Changing a nanobody against a CRP-like cAMP-binding protein

The target is a CRP-like cAMP-binding protein from Bacteroidales: MKLKKESPAGQQGQEDHHKDKRIRLQKQALFAFFIDNHSTTYHAAEATGITRPNCTRLIRQLEDDGLIERTHQGICPISKENKVWYFKVKGGR

The starting nanobody, numbered sequentially like the target: QVQLVESGGGLVQPGRSLRLSCAASGYDFSRRFMAWYRQAPGKQRELVASITSRGSTHYADSVKGRFTISRDNGKNTVYLQMNSLKPEDTAVYYCNVLFGSYWGQGTQVTVSS

This is the structural model for those sequences.
Amino acid sequence: MKLKKESPAGQQGQEDHHKDKRIRLQKQALFAFFIDNHSTTYHAAEATGITRPNCTRLIRQLEDDGLIERTHQGICPISKENKVWYFKVKGGR
Amino acid sequence: QVQLVESGGGLVQPGRSLRLSCAASGYDFSRRFMAWYRQAPGKQRELVASITSRGSTHYADSVKGRFTISRDNGKNTVYLQMNSLKPEDTAVYYCNVLFGSYWGQGTQVTVSS
Repeated sequence: MKLKKESPAGQQGQEDHHKDKRIRLQKQALFAFFIDNHSTTYHAAEATGITRPNCTRLIRQLEDDGLIERTHQGICPISKENKVWYFKVKGGR
Repeated sequence: QVQLVESGGGLVQPGRSLRLSCAASGYDFSRRFMAWYRQAPGKQRELVASITSRGSTHYADSVKGRFTISRDNGKNTVYLQMNSLKPEDTAVYYCNVLFGSYWGQGTQVTVSS
């Protein structure tokens, strides 16, 4: 995981900026989805309500940080397209 | 304002245990995903363990089976029980909301013979 610049101790009580909070909550939702599901970005987008472009970007970030991993290609349960990548939480089910 | 205070670190011999605590104030702790991270000298900060608001947990492979994250929502506290400690676990440990952007000072854990 790539970490942001640390803030001074006196600012720890502040919520993230609106954009940072939105990104954090979306990453949490996607991570929680993949805890319970070995599946595709399309399924993750439908389940979380996050737009597909944002899901793709955030899933790549989670993958780059070593938190989720792609496993195989198959038919997506949502789009019915073939050769779609599946992901799971790294070291999970 | 949200404040997270880590405690429980120290110097211990390999094979021993430590329990870290993270006290939170200033927000509804029970609805937050919480996590422990660590940063070893010369390395990037990494996620060690996380716990959802419903209590589902996830662990880094390097600590699975040895570390246990838990939460007590009545005390606004998250714990990390660290068993069978190894020199490789030496790091500053940080508590945060999962994927949070702001960091406290953390608590130092040193495992050395």

All structures and binding changes here are computed by a model that evaluates predicted interfaces, not measured.

Step 1. With the starting nanobody as the reference, what does phenylalanine in place of Leu98 in CDR3 do?

Prediction: Computed binding goes down sharply. Leu98 rests against target Gln28 and Phe31, and its backbone hydrogen-bonds to that glutamine. The variant cannot be placed reliably, perhaps because a rigid ring needs more room than leucine.

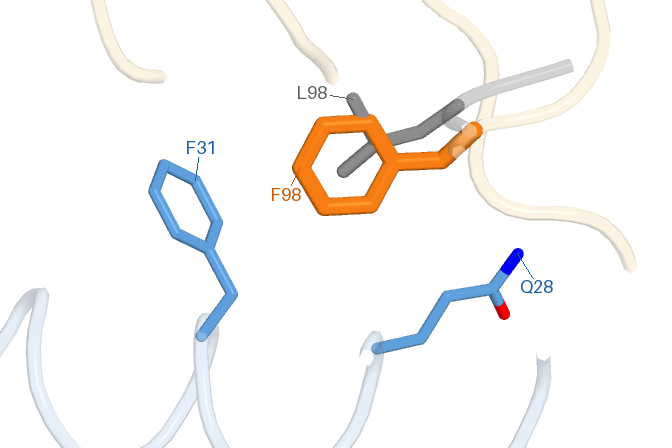
Phenylalanine (orange) in place of binder Leu98 (gray), with target Gln28 and Phe31 (blue). Throughout, dashed lines are the polar contacts of just the one model drawn; the text follows the consensus of the predictions, so the two can differ.

Step 2. What about tyrosine in place of His58 in CDR2?

Prediction: This change is expected to enhance affinity, and the variant becomes the reference. Both rings lie against target Phe31 and Val89, though the binder shifts. Tyrosine's larger ring probably covers this hydrophobic patch better.

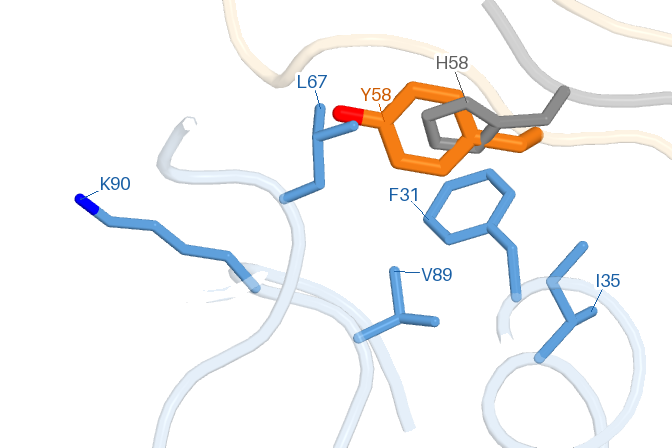
Tyrosine in place of binder His58, with target Phe31, Ile35, Leu67 and Val89.

Step 3. What follows from glutamate in place of Phe29 in CDR1, with phenylalanine in place of Leu98 and aspartate in place of Ser101 in CDR3?

Prediction: Predicted affinity falls. Binder Glu29 grazes target Leu25, while binder Asp101 forms a salt bridge with target Lys4 but sits near the target's like-charged Asp20. As the binder moves, its Phe98 reaches target Phe31 and its Phe99 loses that contact. The neighbouring rings may compete, although no change is isolated here.

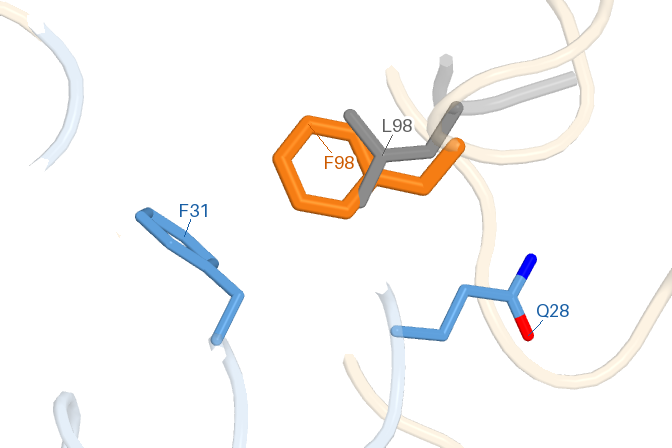
Phenylalanine in place of binder Leu98, with target Gln28 and Phe31.

Step 4. How does the binder fare with isoleucine in place of Phe29, histidine in place of Ser50 in CDR2 and leucine in place of Phe99 in CDR3?

Prediction: It is a far poorer predicted binder, with no dependable placement. In the reference, Phe29 has no lasting contact and Ser50 only brushes target Phe31, but Phe99 nestles among target Lys27, Gln28, Phe31, Leu62 and Leu67. Losing that ring is a plausible cause.

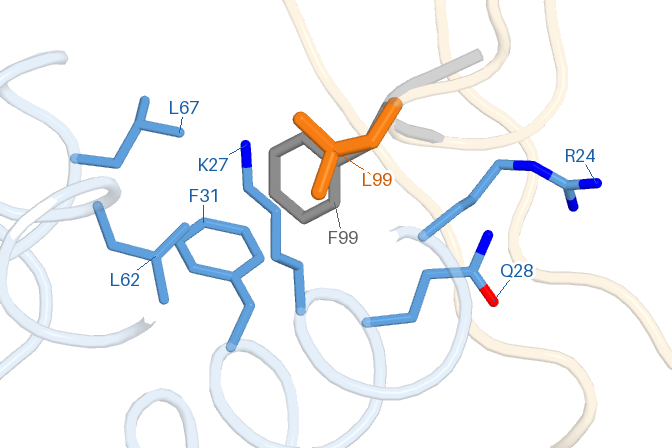
Leucine in place of binder Phe99, overlaid on the reference pose, with target Lys27, Phe31, Leu62 and Leu67.

Step 5. What about glycine in place of Phe29 and tyrosine in place of Arg32 in CDR1, plus methionine in place of Leu98?

Prediction: Predicted affinity falls steeply. Removing binder Arg32 should ease repulsion from target Arg24, but glycine may loosen the loop and methionine may fit less snugly than leucine. The modelled complex is too uncertain to separate these effects.

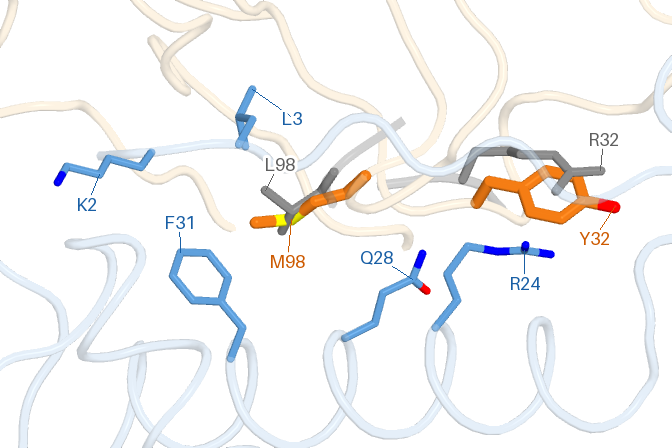
Methionine in place of binder Leu98 and tyrosine in place of binder Arg32, with target Arg24, Gln28 and Phe31.

Step 6. What happens with tyrosine in place of Phe33, tryptophan in place of Ser56 and phenylalanine in place of Val97, one in each CDR?

Prediction: These changes are expected to reduce affinity greatly. In the reference, Phe33 meets target Gln28 and Ala32, Ser56 skims target Asp36, and Val97 leans on target Arg24. Every replacement is larger, so crowding may be why no convincing complex emerges.

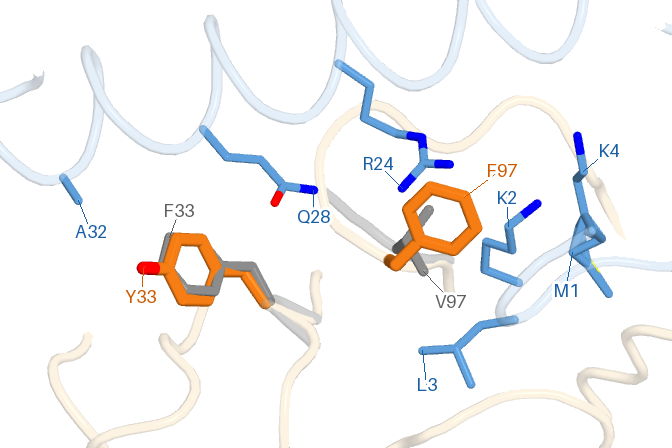
Tyrosine in place of binder Phe33 and phenylalanine in place of binder Val97, overlaid on the reference pose, with target Arg24, Gln28 and Ala32.

Step 7. What comes of glutamate in place of Phe29, methionine in place of Thr52 in CDR2 and glutamine in place of Tyr102 in CDR3?

Prediction: Computed binding goes up, and all three changes enter the reference. Previously these positions made little or no contact. Now Glu29 lies against target Leu25, the longer Met52 settles on target Ala32, and Gln102 grazes target His17. The binder also shifts, so its Asp28 forms salt bridges with target Lys21 and Arg24, and its Ser30 hydrogen-bonds to that arginine. Both packing and charge pairing may help, but no single change can be credited.

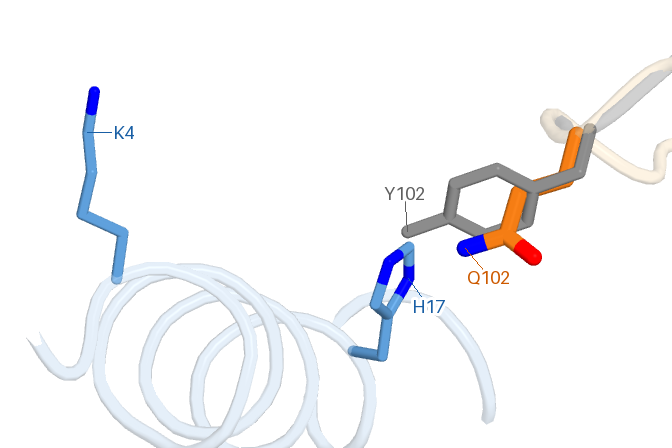
Glutamine in place of binder Tyr102, with target Lys4 and His17.

Step 8. On this reference, what does phenylalanine in place of Leu98 do?

Prediction: Predicted affinity again drops steeply. Leucine fits against target Gln28 and Phe31, whereas the variant has no trustworthy pose, suggesting the site still accommodates a ring poorly.

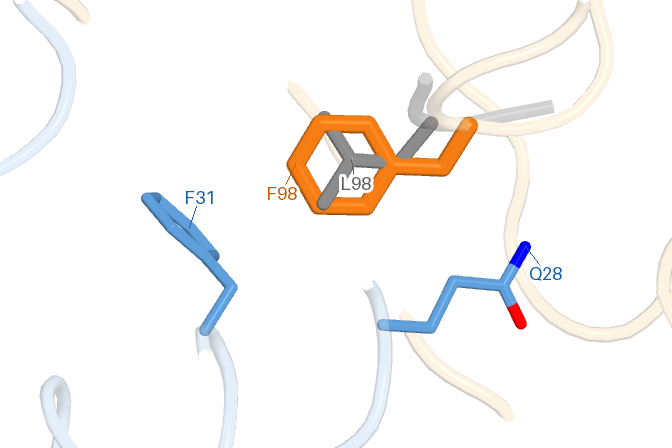
Phenylalanine in place of binder Leu98, with target Gln28 and Phe31.

Step 9. What about threonine in place of Gly100 in CDR3?

Prediction: The variant is a much poorer predicted binder. Either residue only brushes target Arg24, but binder Asp28 loses its salt bridge to that arginine. Binder Ser30 loses both its packing there and its backbone hydrogen bond to target Gln28. A branched side chain may strain CDR3 and thereby disturb CDR1.

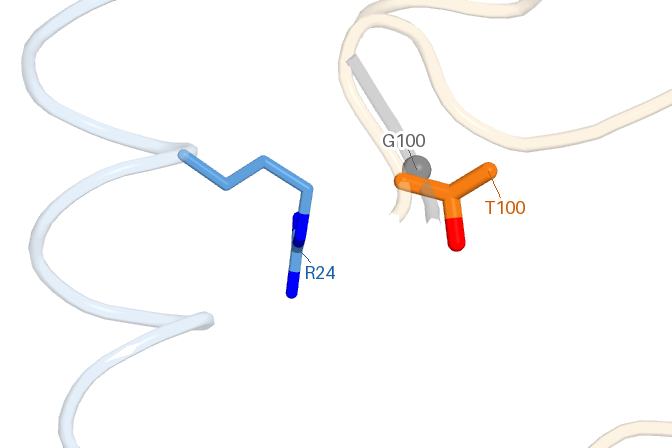
Threonine in place of binder Gly100, with target Arg24.

Step 10. How does the binder respond to isoleucine in place of Leu98?

Prediction: Computed binding goes far down, and the placement becomes uncertain. Isoleucine matches leucine in size but branches nearer the backbone, so the fit against target Gln28 and Phe31 seems to depend on shape.

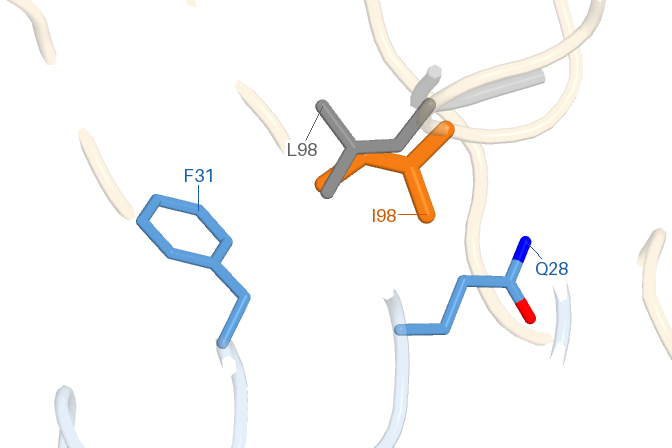
Isoleucine in place of binder Leu98, with target Gln28 and Phe31.

Step 11. What does serine in place of Gln102 do in CDR3?

Prediction: It is expected to reduce affinity. The shorter side chain gives up a light touch on target His17, and the binder shifts. So faint a contact hardly explains the result.

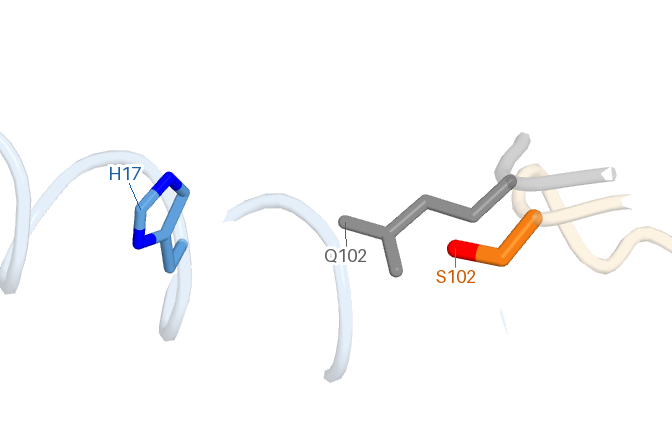
Serine in place of binder Gln102, with target His17.

Step 12. What about glycine in place of Ser30 in CDR1?

Prediction: Predicted affinity is about unchanged, and the reference keeps serine. Glycine gives up the hydrogen bond and packing with target Arg24 but retains the backbone bond to target Gln28, while binder Tyr58 gains contact with target Leu67. Either these effects cancel or serine's side chain contributes little.

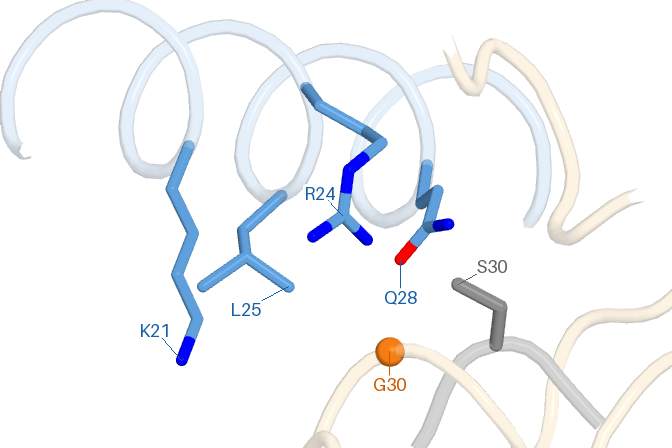
Glycine in place of binder Ser30, with target Arg24 and Gln28.

Step 13. What follows from serine in place of Phe33 in CDR1?

Prediction: This is a better predicted binder and becomes the reference. Ser33 still meets target Gln28 but no longer target Ala32. The binder shifts, losing its Asp28 salt bridges and the packing of its Glu29 against target Leu25. These losses do not explain the gain, though removing the ring may let neighbouring residues sit better.

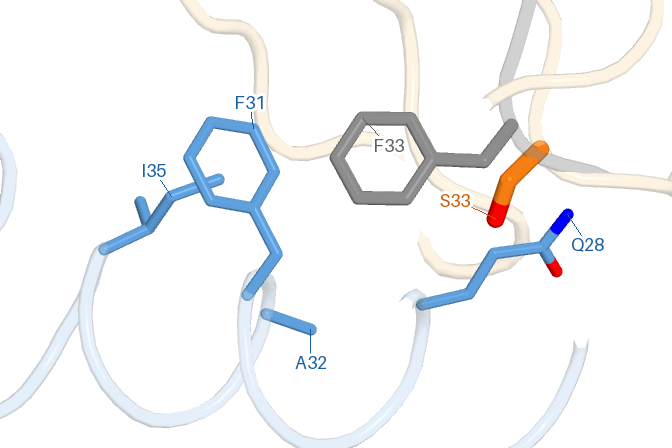
Serine in place of binder Phe33, with target Gln28, Phe31, Ala32 and Ile35.

Step 14. With Ser33 in the binder, what does phenylalanine in place of Leu98 do?

Prediction: Computed binding drops sharply. Phe98 keeps leucine's contacts, and binder Ser56 reaches target Ile35, but binder Leu47 and Phe99 both lose target Phe31. As in step 3, the added ring appears to displace its neighbours.

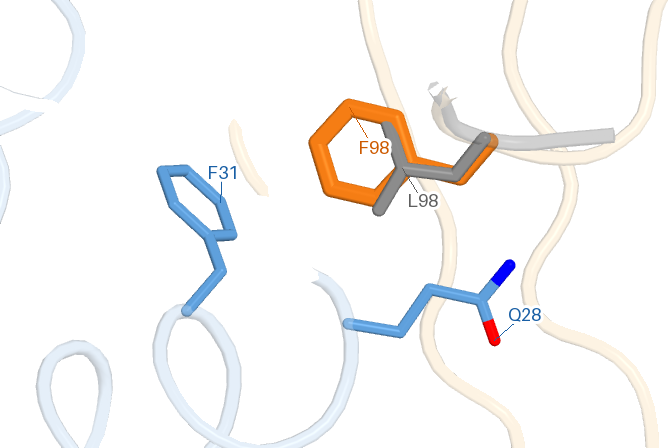
Phenylalanine in place of binder Leu98, with target Gln28 and Phe31.

Step 15. How does leucine in place of binder Phe99 fare alone?

Prediction: Predicted affinity falls a long way. Leucine lies against target Arg24 and Lys27, abandoning target Gln28, Phe31, Leu62 and Leu67. It seems too small for this largely hydrophobic pocket, supporting the reading of step 4.

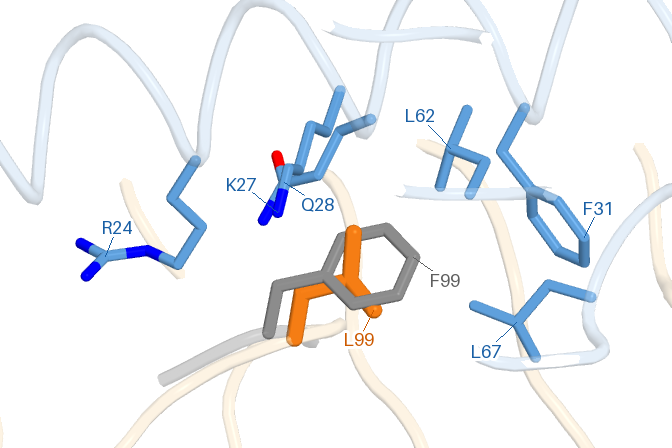
Leucine in place of binder Phe99, with target Arg24, Lys27, Gln28, Phe31, Leu62 and Leu67.

Step 16. What about aspartate in place of Thr57 and isoleucine in place of Tyr58 in CDR2, plus isoleucine in place of Leu98?

Prediction: Together they are expected to reduce affinity greatly, leaving no reliable pose. In the reference, Thr57 skims target Ile35, while Tyr58 covers target Phe31, Leu67 and Val89. Adding charge and removing a ring may suit this nonpolar surface poorly, but binder Ile98 alone sufficed for a large predicted loss in step 10.

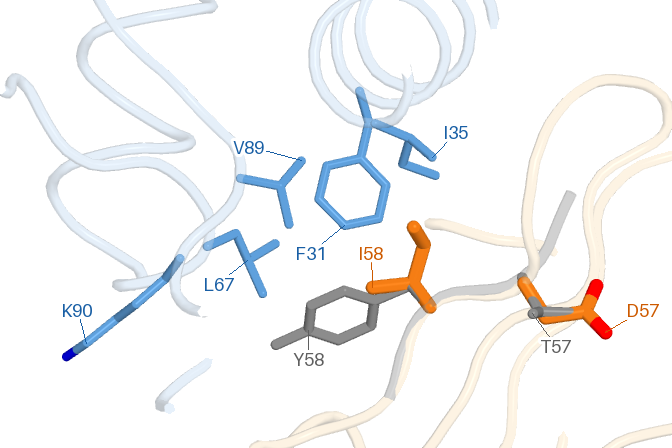
Isoleucine in place of binder Tyr58 and aspartate in place of binder Thr57, overlaid on the reference pose, with target Phe31, Ile35, Leu67 and Val89.

Step 17. How does the binder fare with asparagine in place of Met52, leucine in place of Gly100 and lysine in place of Ser101?

Prediction: It is a far poorer predicted binder. Met52 spans target Gln28, Ala32 and Ile35, contacts that the shorter, polar asparagine loses. In the shifted binder, Leu100 meets target Arg24, Arg32 meets target Leu25, and Lys101 finds no lasting partner. Losing methionine's packing or glycine's flexibility could be responsible.

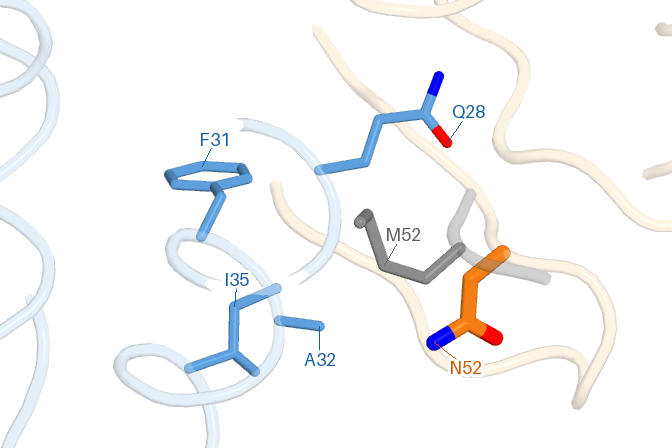
Asparagine in place of binder Met52, with target Gln28, Phe31, Ala32 and Ile35.

The best design comes from step 13 and is a far better predicted binder than the start, with a confidently modelled interface. It carries Glu29, Ser33, Met52, Tyr58 and Gln102: QVQLVESGGGLVQPGRSLRLSCAASGYDESRRSMAWYRQAPGKQRELVASIMSRGSTYYADSVKGRFTISRDNGKNTVYLQMNSLKPEDTAVYYCNVLFGSQWGQGTQVTVSS

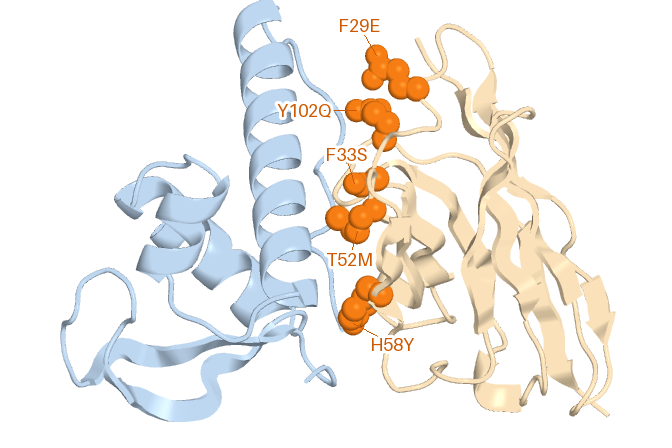
The final complex, with the target pale blue, the binder pale orange and side chains that differ from the start as orange spheres.

The predictions favor hydrophobic packing around target Gln28 and Phe31. On the binder, that means leucine at 98 with its backbone hydrogen bond, phenylalanine at 99 reaching target Leu62 and Leu67, and tyrosine at 58 covering target Phe31 and Val89. Binder Leu47 and Val97 add packing, and binder Lys64 hydrogen-bonds to the backbone of target Gly91. Small serine is favored at binder position 33 and glutamine over serine at 102, while methionine at 52 looks useful but was never tested alone.

The predictions argue against a ring or isoleucine at binder position 98, a smaller side chain at 99 and added bulk at 100. Salt bridges from CDR1 appear dispensable, whereas changes that pull binder side chains off target Phe31 go with lower predicted affinity.